# Substitutions in an antibody Fv against a Tistrella mobilis DUF6916 protein

An arginine on one of the target's strands stood out in the starting model, with an antibody phenylalanine against it and a glutamate paired with its charge. The target was a DUF6916 family protein from Tistrella mobilis, possibly a single domain of it. All structures and binding effects here were computed, and none was measured.

Target sequence: MQPDTRTFAIPSASDFESALGTTFVVPGETPDAPIEILTLRRVERRKPSPPAFAEHFSLILRGSRTDVSIDPQMVLLEHETLGVLHLFMSPFGLTPEGLVRYQIVFA

Starting Fv: VH: EVKLQESGGGLVQPGGSLKLSCATSGFTFSDYFMYWVRQTPEKRLEWVAYISTEGSATYYPDTVKGRFTISRDNAKNTLYLQMSRLKSEDTAMYYCAREDDYSSLDYWGQGTTVTVSS VL: DIVLTQSPSSLSASLGDTITITCHASQNVYDLLSWYQQKPGNIPKLLIYKASSLLTGVPSRFSGSGSGTGFTLTISSLQPEDIATYYCQQNYRRHNTFGGGTKLEIK

Numbering runs sequentially along each chain, not by an antibody scheme, making that arginine target R41. Each trial was compared with the parent sequence, the best design up to that point.

## Trial 1: heavy-chain F33Q and light-chain L32I

Heavy-chain F33, in CDR-H1, rested against target L20, G21 and R41, while light-chain L32, in CDR-L1, touched target I37. With both replaced, the modelled interaction became much weaker. The complex could not be placed reliably, so new contacts were unknown. Losing the aromatic ring was a plausible cause, though the isoleucine may have contributed.

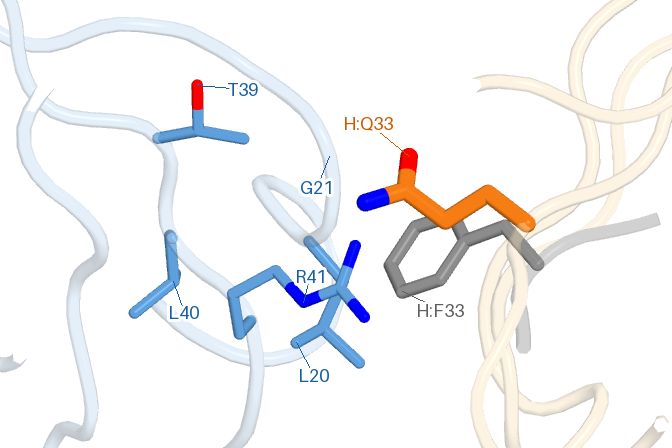
Heavy-chain F33Q near target L20, G21 and R41, with the old side chain gray, the new one orange and target residues blue. Only one of the repeated predictions is pictured each time, with dashes for its possible hydrogen bonds; the text counts only contacts that most of the models share.

## Trial 2: heavy-chain F33D and E99W

Both substitutions bordered target R41, which lay against heavy-chain F33 and formed a salt bridge with E99 of CDR-H3. The modelled interaction weakened sharply. Heavy-chain D33 and D101 now paired with R41, but W99 found no lasting contact, and CDR-H2 lost its hold on target L20 and R42. Charge pairing apparently could not make up for the disruption.

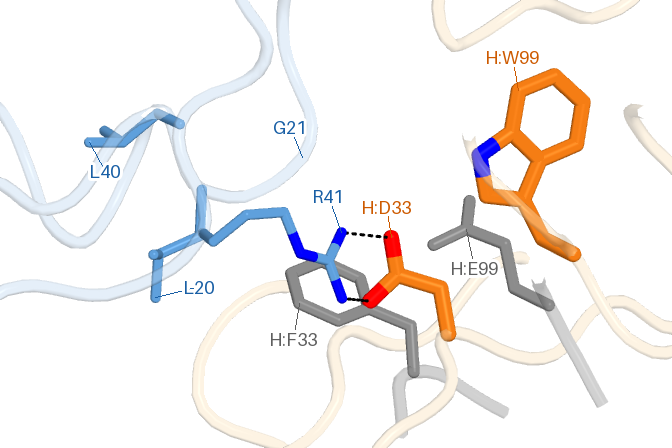
Heavy-chain F33D and E99W near target L20, G21 and R41.

## Trial 3: heavy-chain A57G

Heavy-chain A57, in CDR-H2, sat against target L20. Glycine made the modelled interaction stronger and entered the parent sequence. It only grazed target E17 and L20, but heavy-chain Y59 gained a hydrogen bond to the E17 backbone. A smaller, more flexible residue may have let the loop settle better.

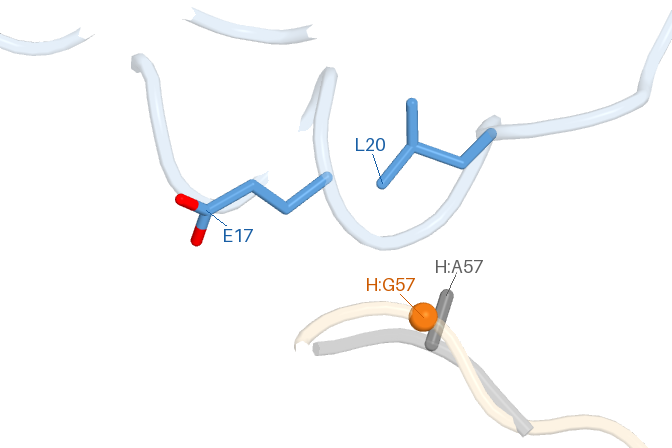
Heavy-chain A57G near target E17 and L20.

## Trial 4: heavy-chain F33W and D101F

Heavy-chain F33 still covered target L20, G21 and R41. D101, in CDR-H3, made a salt bridge and a backbone hydrogen bond with target R62, hydrogen-bonded to T95, and lay near the like charge of E97. The pair left the modelled interaction far weaker, with no trustworthy binding arrangement. Tryptophan may have been too bulky, but the two effects could not be separated.

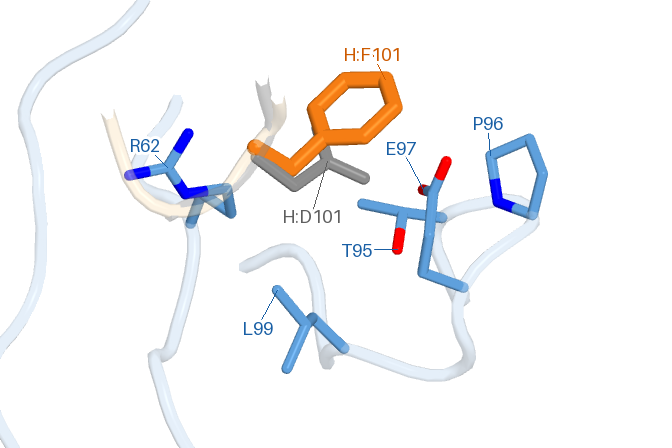
Heavy-chain D101F near target R62, T95 and E97.

## Trial 5: heavy-chain E54W and light-chain R94Y

Heavy-chain E54, in CDR-H2, formed a salt bridge with target R42. Light-chain R94, in CDR-L3, hydrogen-bonded to the target S18 backbone and touched T22. A much weaker modelled interaction followed. W54 only brushed R42, and Y94 kept just the T22 contact. Heavy-chain Y50 also lost its hydrogen bond to the target L20 backbone. The aromatic rings probably failed to compensate for the missing polar links.

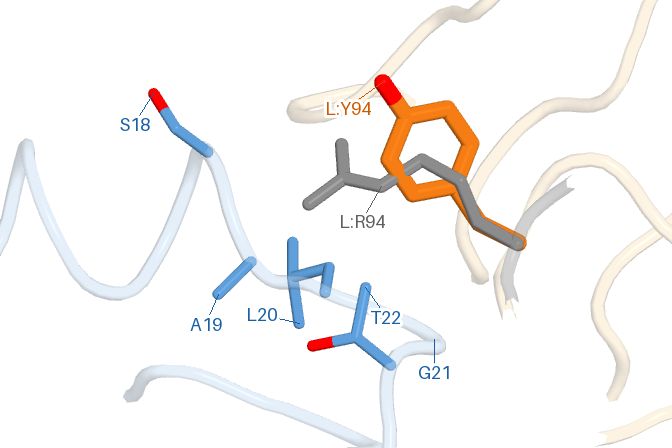
Light-chain R94Y near target S18, L20 and T22.

## Trial 6: heavy-chain D101Y and light-chain N91Q

Heavy-chain D101 lay among target R62, T95 and E97, whereas light-chain N91, in CDR-L3, had no persistent target contact. The modelled interaction grew stronger, and both substitutions were carried forward. Y101 kept the backbone hydrogen bond to R62 and spread over R62, T95, P96 and E97. Q91 skimmed target T23, and light-chain Y30 gained contact with target V25. Broader coverage and relief of repulsion from E97 may have outweighed the lost salt bridge, although neither substitution was tested alone.

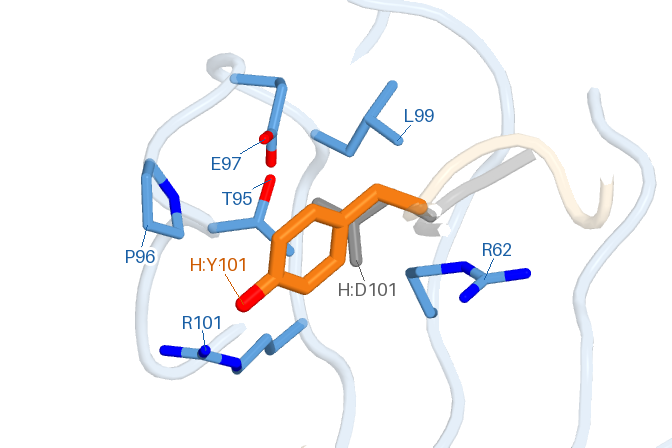
Heavy-chain D101Y near target R62, T95, P96 and E97.

## Trial 7: light-chain R94P

Light-chain R94, which bonded to the target S18 backbone and touched T22, was now changed alone. Proline weakened the modelled interaction greatly. It retained T22 but not the hydrogen bond, and heavy-chain Y102 lost contact with target E97. Proline's lack of a hydrogen-bond donor was a likely reason.

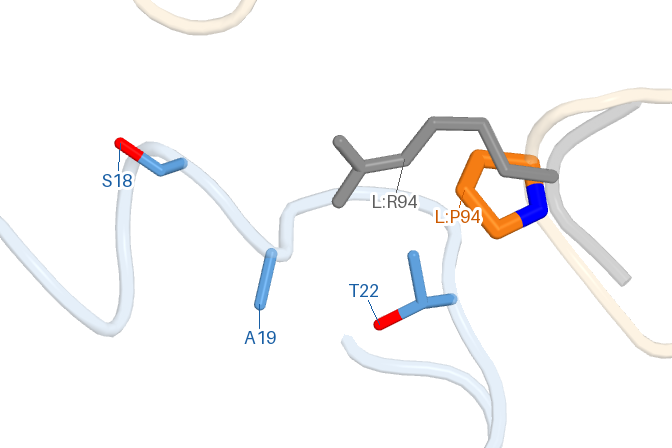
Light-chain R94P near target S18, A19 and T22.

## Trial 8: light-chain H95P

Light-chain H95, next along CDR-L3, made no sustained contact with the target. Here proline gave a stronger modelled interaction and joined the parent sequence. P95 also stayed off the target. Heavy-chain Y50 gained contact with target L20, and S56 with target E17, while heavy-chain Y59 lost its links to target E17, S18 and L20. This exchange did not clearly explain the gain; proline may have steadied the loop.

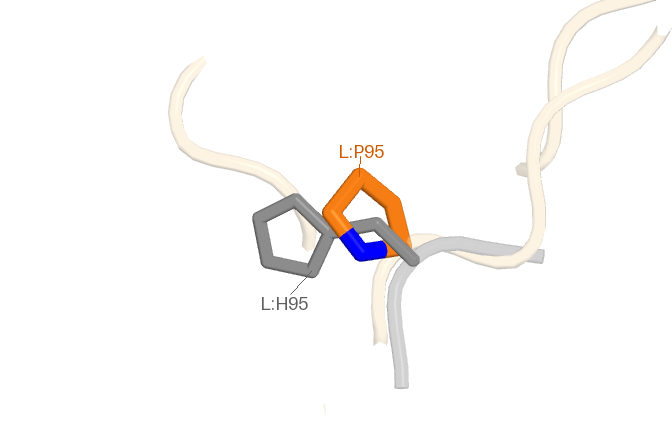
Light-chain H95P, with no target residue close enough to draw.

## Trial 9: heavy-chain D31N

Heavy-chain D31, in CDR-H1, had only marginal contact with target R41. The modelled interaction was essentially unchanged, and the parent sequence stood. N31 remained as peripheral, and heavy-chain S56 lost contact with target E17. The negative charge seemed dispensable.

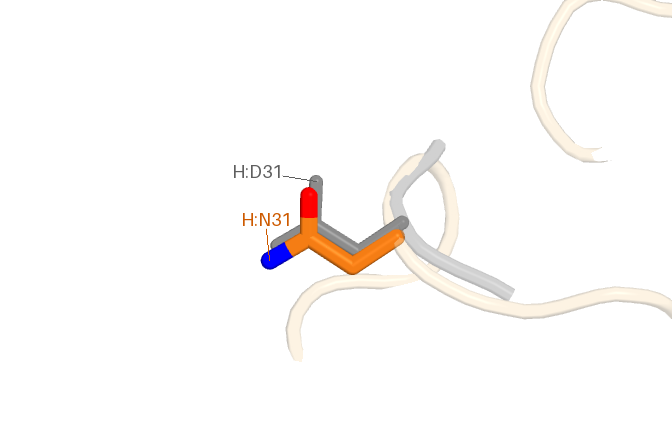
Heavy-chain D31N, with no target residue close enough to draw.

## Trial 10: heavy-chain D31E

The same heavy-chain aspartate, at the fringe of target R41, was lengthened to glutamate. The modelled interaction held about level, so D31 stayed. E31 still only grazed R41, suggesting that extra reach offered little here.

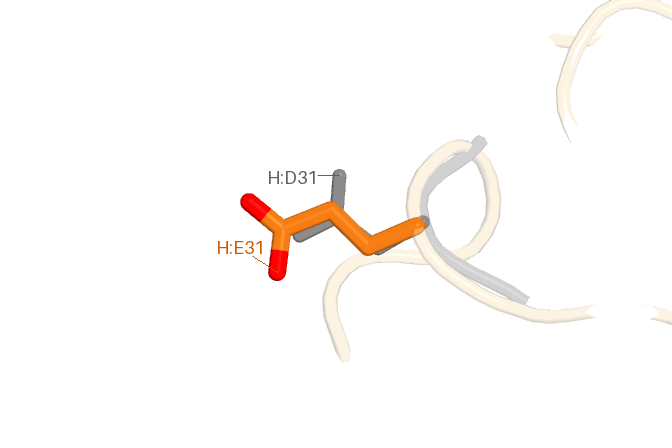
Heavy-chain D31E, with no target residue close enough to draw.

## Trial 11: heavy-chain S56M and light-chain Q91S

Heavy-chain S56, in CDR-H2, lay against target E17, and light-chain Q91 lightly touched target T23. Changing both made no appreciable difference to the modelled interaction, and neither substitution was kept. M56 and S91 reproduced the old contacts, so both positions appeared tolerant, unless opposing effects cancelled.

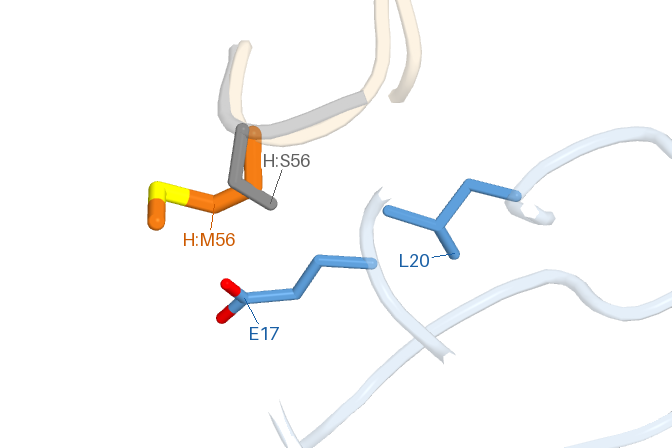
Heavy-chain S56M near target E17 and L20.

## Trial 12: light-chain Y30Q

Light-chain Y30, in CDR-L1, covered target V25, P34 and I37. With glutamine, the modelled interaction was far weaker. Q30 reached P34 and I37 but not V25. Light-chain L32 and Y92 lost target I37 and T23 respectively, and heavy-chain Y101 lost target P96. This nonpolar patch probably needed a broad ring, which may also have supported neighbouring contacts.

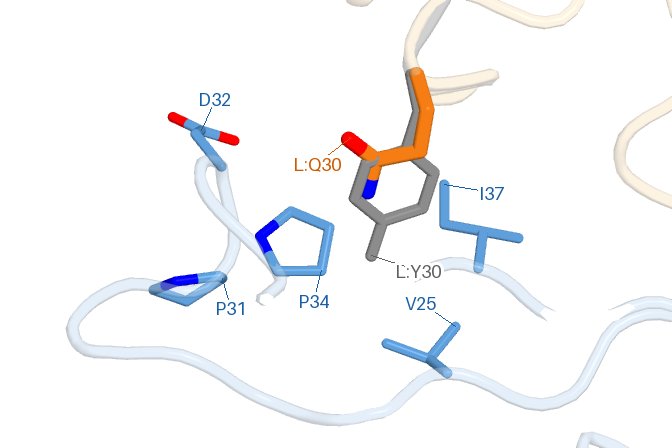
Light-chain Y30Q near target V25, P34 and I37.

## Trial 13: heavy-chain Y50E

Heavy-chain Y50, in CDR-H2, lay over target L20 and G21 and hydrogen-bonded to the L20 backbone. The modelled interaction became markedly weaker. E50 made no stable contact, and heavy-chain S52 and S56 lost target L20 and E17. Heavy-chain Y59 and light-chain R94 bonded to the L20 backbone instead, with R94 leaving target S18. A carboxylate likely suited neither the leucine nor the backbone carbonyls nearby.

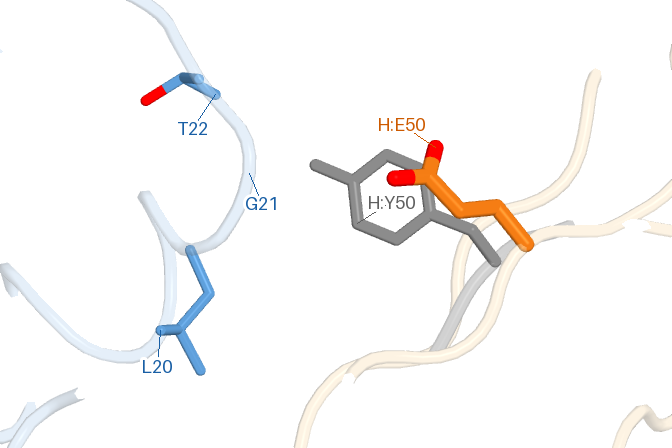
Heavy-chain Y50E near target L20, G21 and T22.

## Trial 14: heavy-chain S56T

Heavy-chain S56, resting on target E17, gained a methyl group. The modelled interaction stayed about the same, and serine was retained. T56 made only glancing contact with target E17 and L20, again suggesting a permissive position.

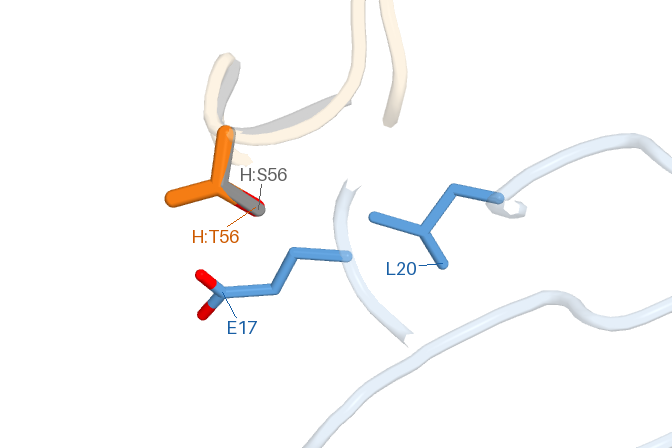
Heavy-chain S56T near target E17 and L20.

## Trial 15: light-chain R94G

Glycine removed the light-chain R94 side chain from its place beside target S18 and T22. The result was a much weaker modelled interaction. G94 held no steady contact, and heavy-chain Y102 again lost target E97. All three replacements of R94 lacked the S18 backbone hydrogen bond, which pointed to that bond's importance.

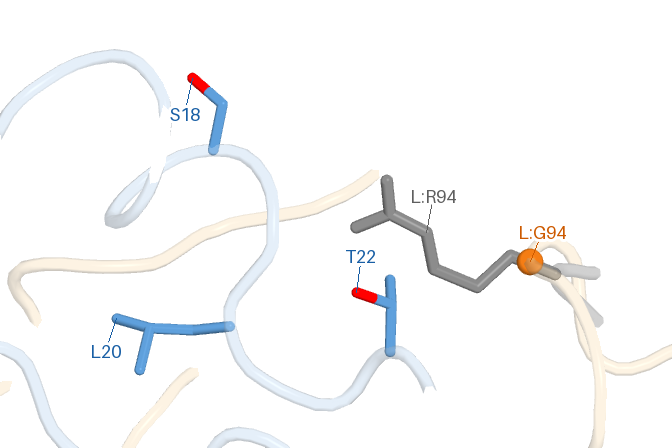
Light-chain R94G near target S18, L20 and T22.

## What the predictions favored

The best design came from trial 8 and carried heavy-chain A57G and D101Y with light-chain N91Q and H95P. Its modelled interaction was far stronger than the starting one, and its interface was predicted with confidence.

Final Fv: VH: EVKLQESGGGLVQPGGSLKLSCATSGFTFSDYFMYWVRQTPEKRLEWVAYISTEGSGTYYPDTVKGRFTISRDNAKNTLYLQMSRLKSEDTAMYYCAREDYYSSLDYWGQGTTVTVSS VL: DIVLTQSPSSLSASLGDTITITCHASQNVYDLLSWYQQKPGNIPKLLIYKASSLLTGVPSRFSGSGSGTGFTLTISSLQPEDIATYYCQQQYRRPNTFGGGTKLEIK

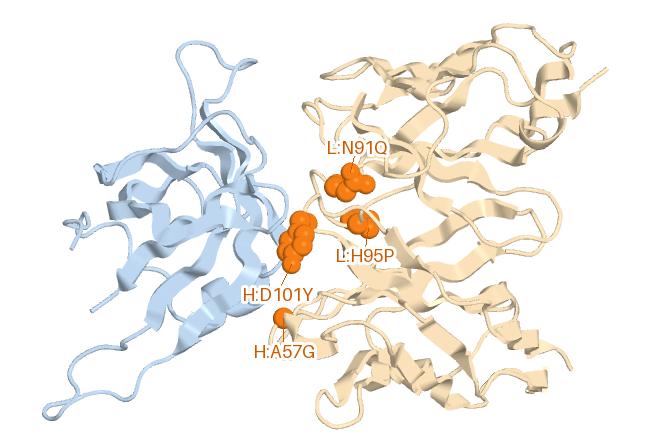
The final complex, with the target pale blue, the binder pale orange and side chains that differ from the start as orange spheres.

The predictions favored aromatic cover on two patches: light-chain Y30 over target V25, P34 and I37, and heavy-chain Y50 and F33 around target L20 and G21. They also favored light-chain R94 reaching the target S18 backbone. The evidence was direct for Y30, Y50 and R94, but F33 was only changed alongside other residues.

Paired trials likewise supported heavy-chain Y101 across target R62, T95, P96 and E97, and acidic heavy-chain E99 and E54 facing target R41 and R42. Light-chain R93 paired with target E80, while light-chain Y92 and K50 bonded to target T23 and S64, though these went untested.

Glycine at heavy-chain 57 and proline at light-chain 95 helped with little or no direct contact, and heavy-chain 31 and 56 tolerated the changes tried. The predictions argued against trading the interface rings for smaller polar side chains, replacing the charged contacts at heavy-chain 54 and 99 with tryptophan, or giving up the arginine at light-chain 94.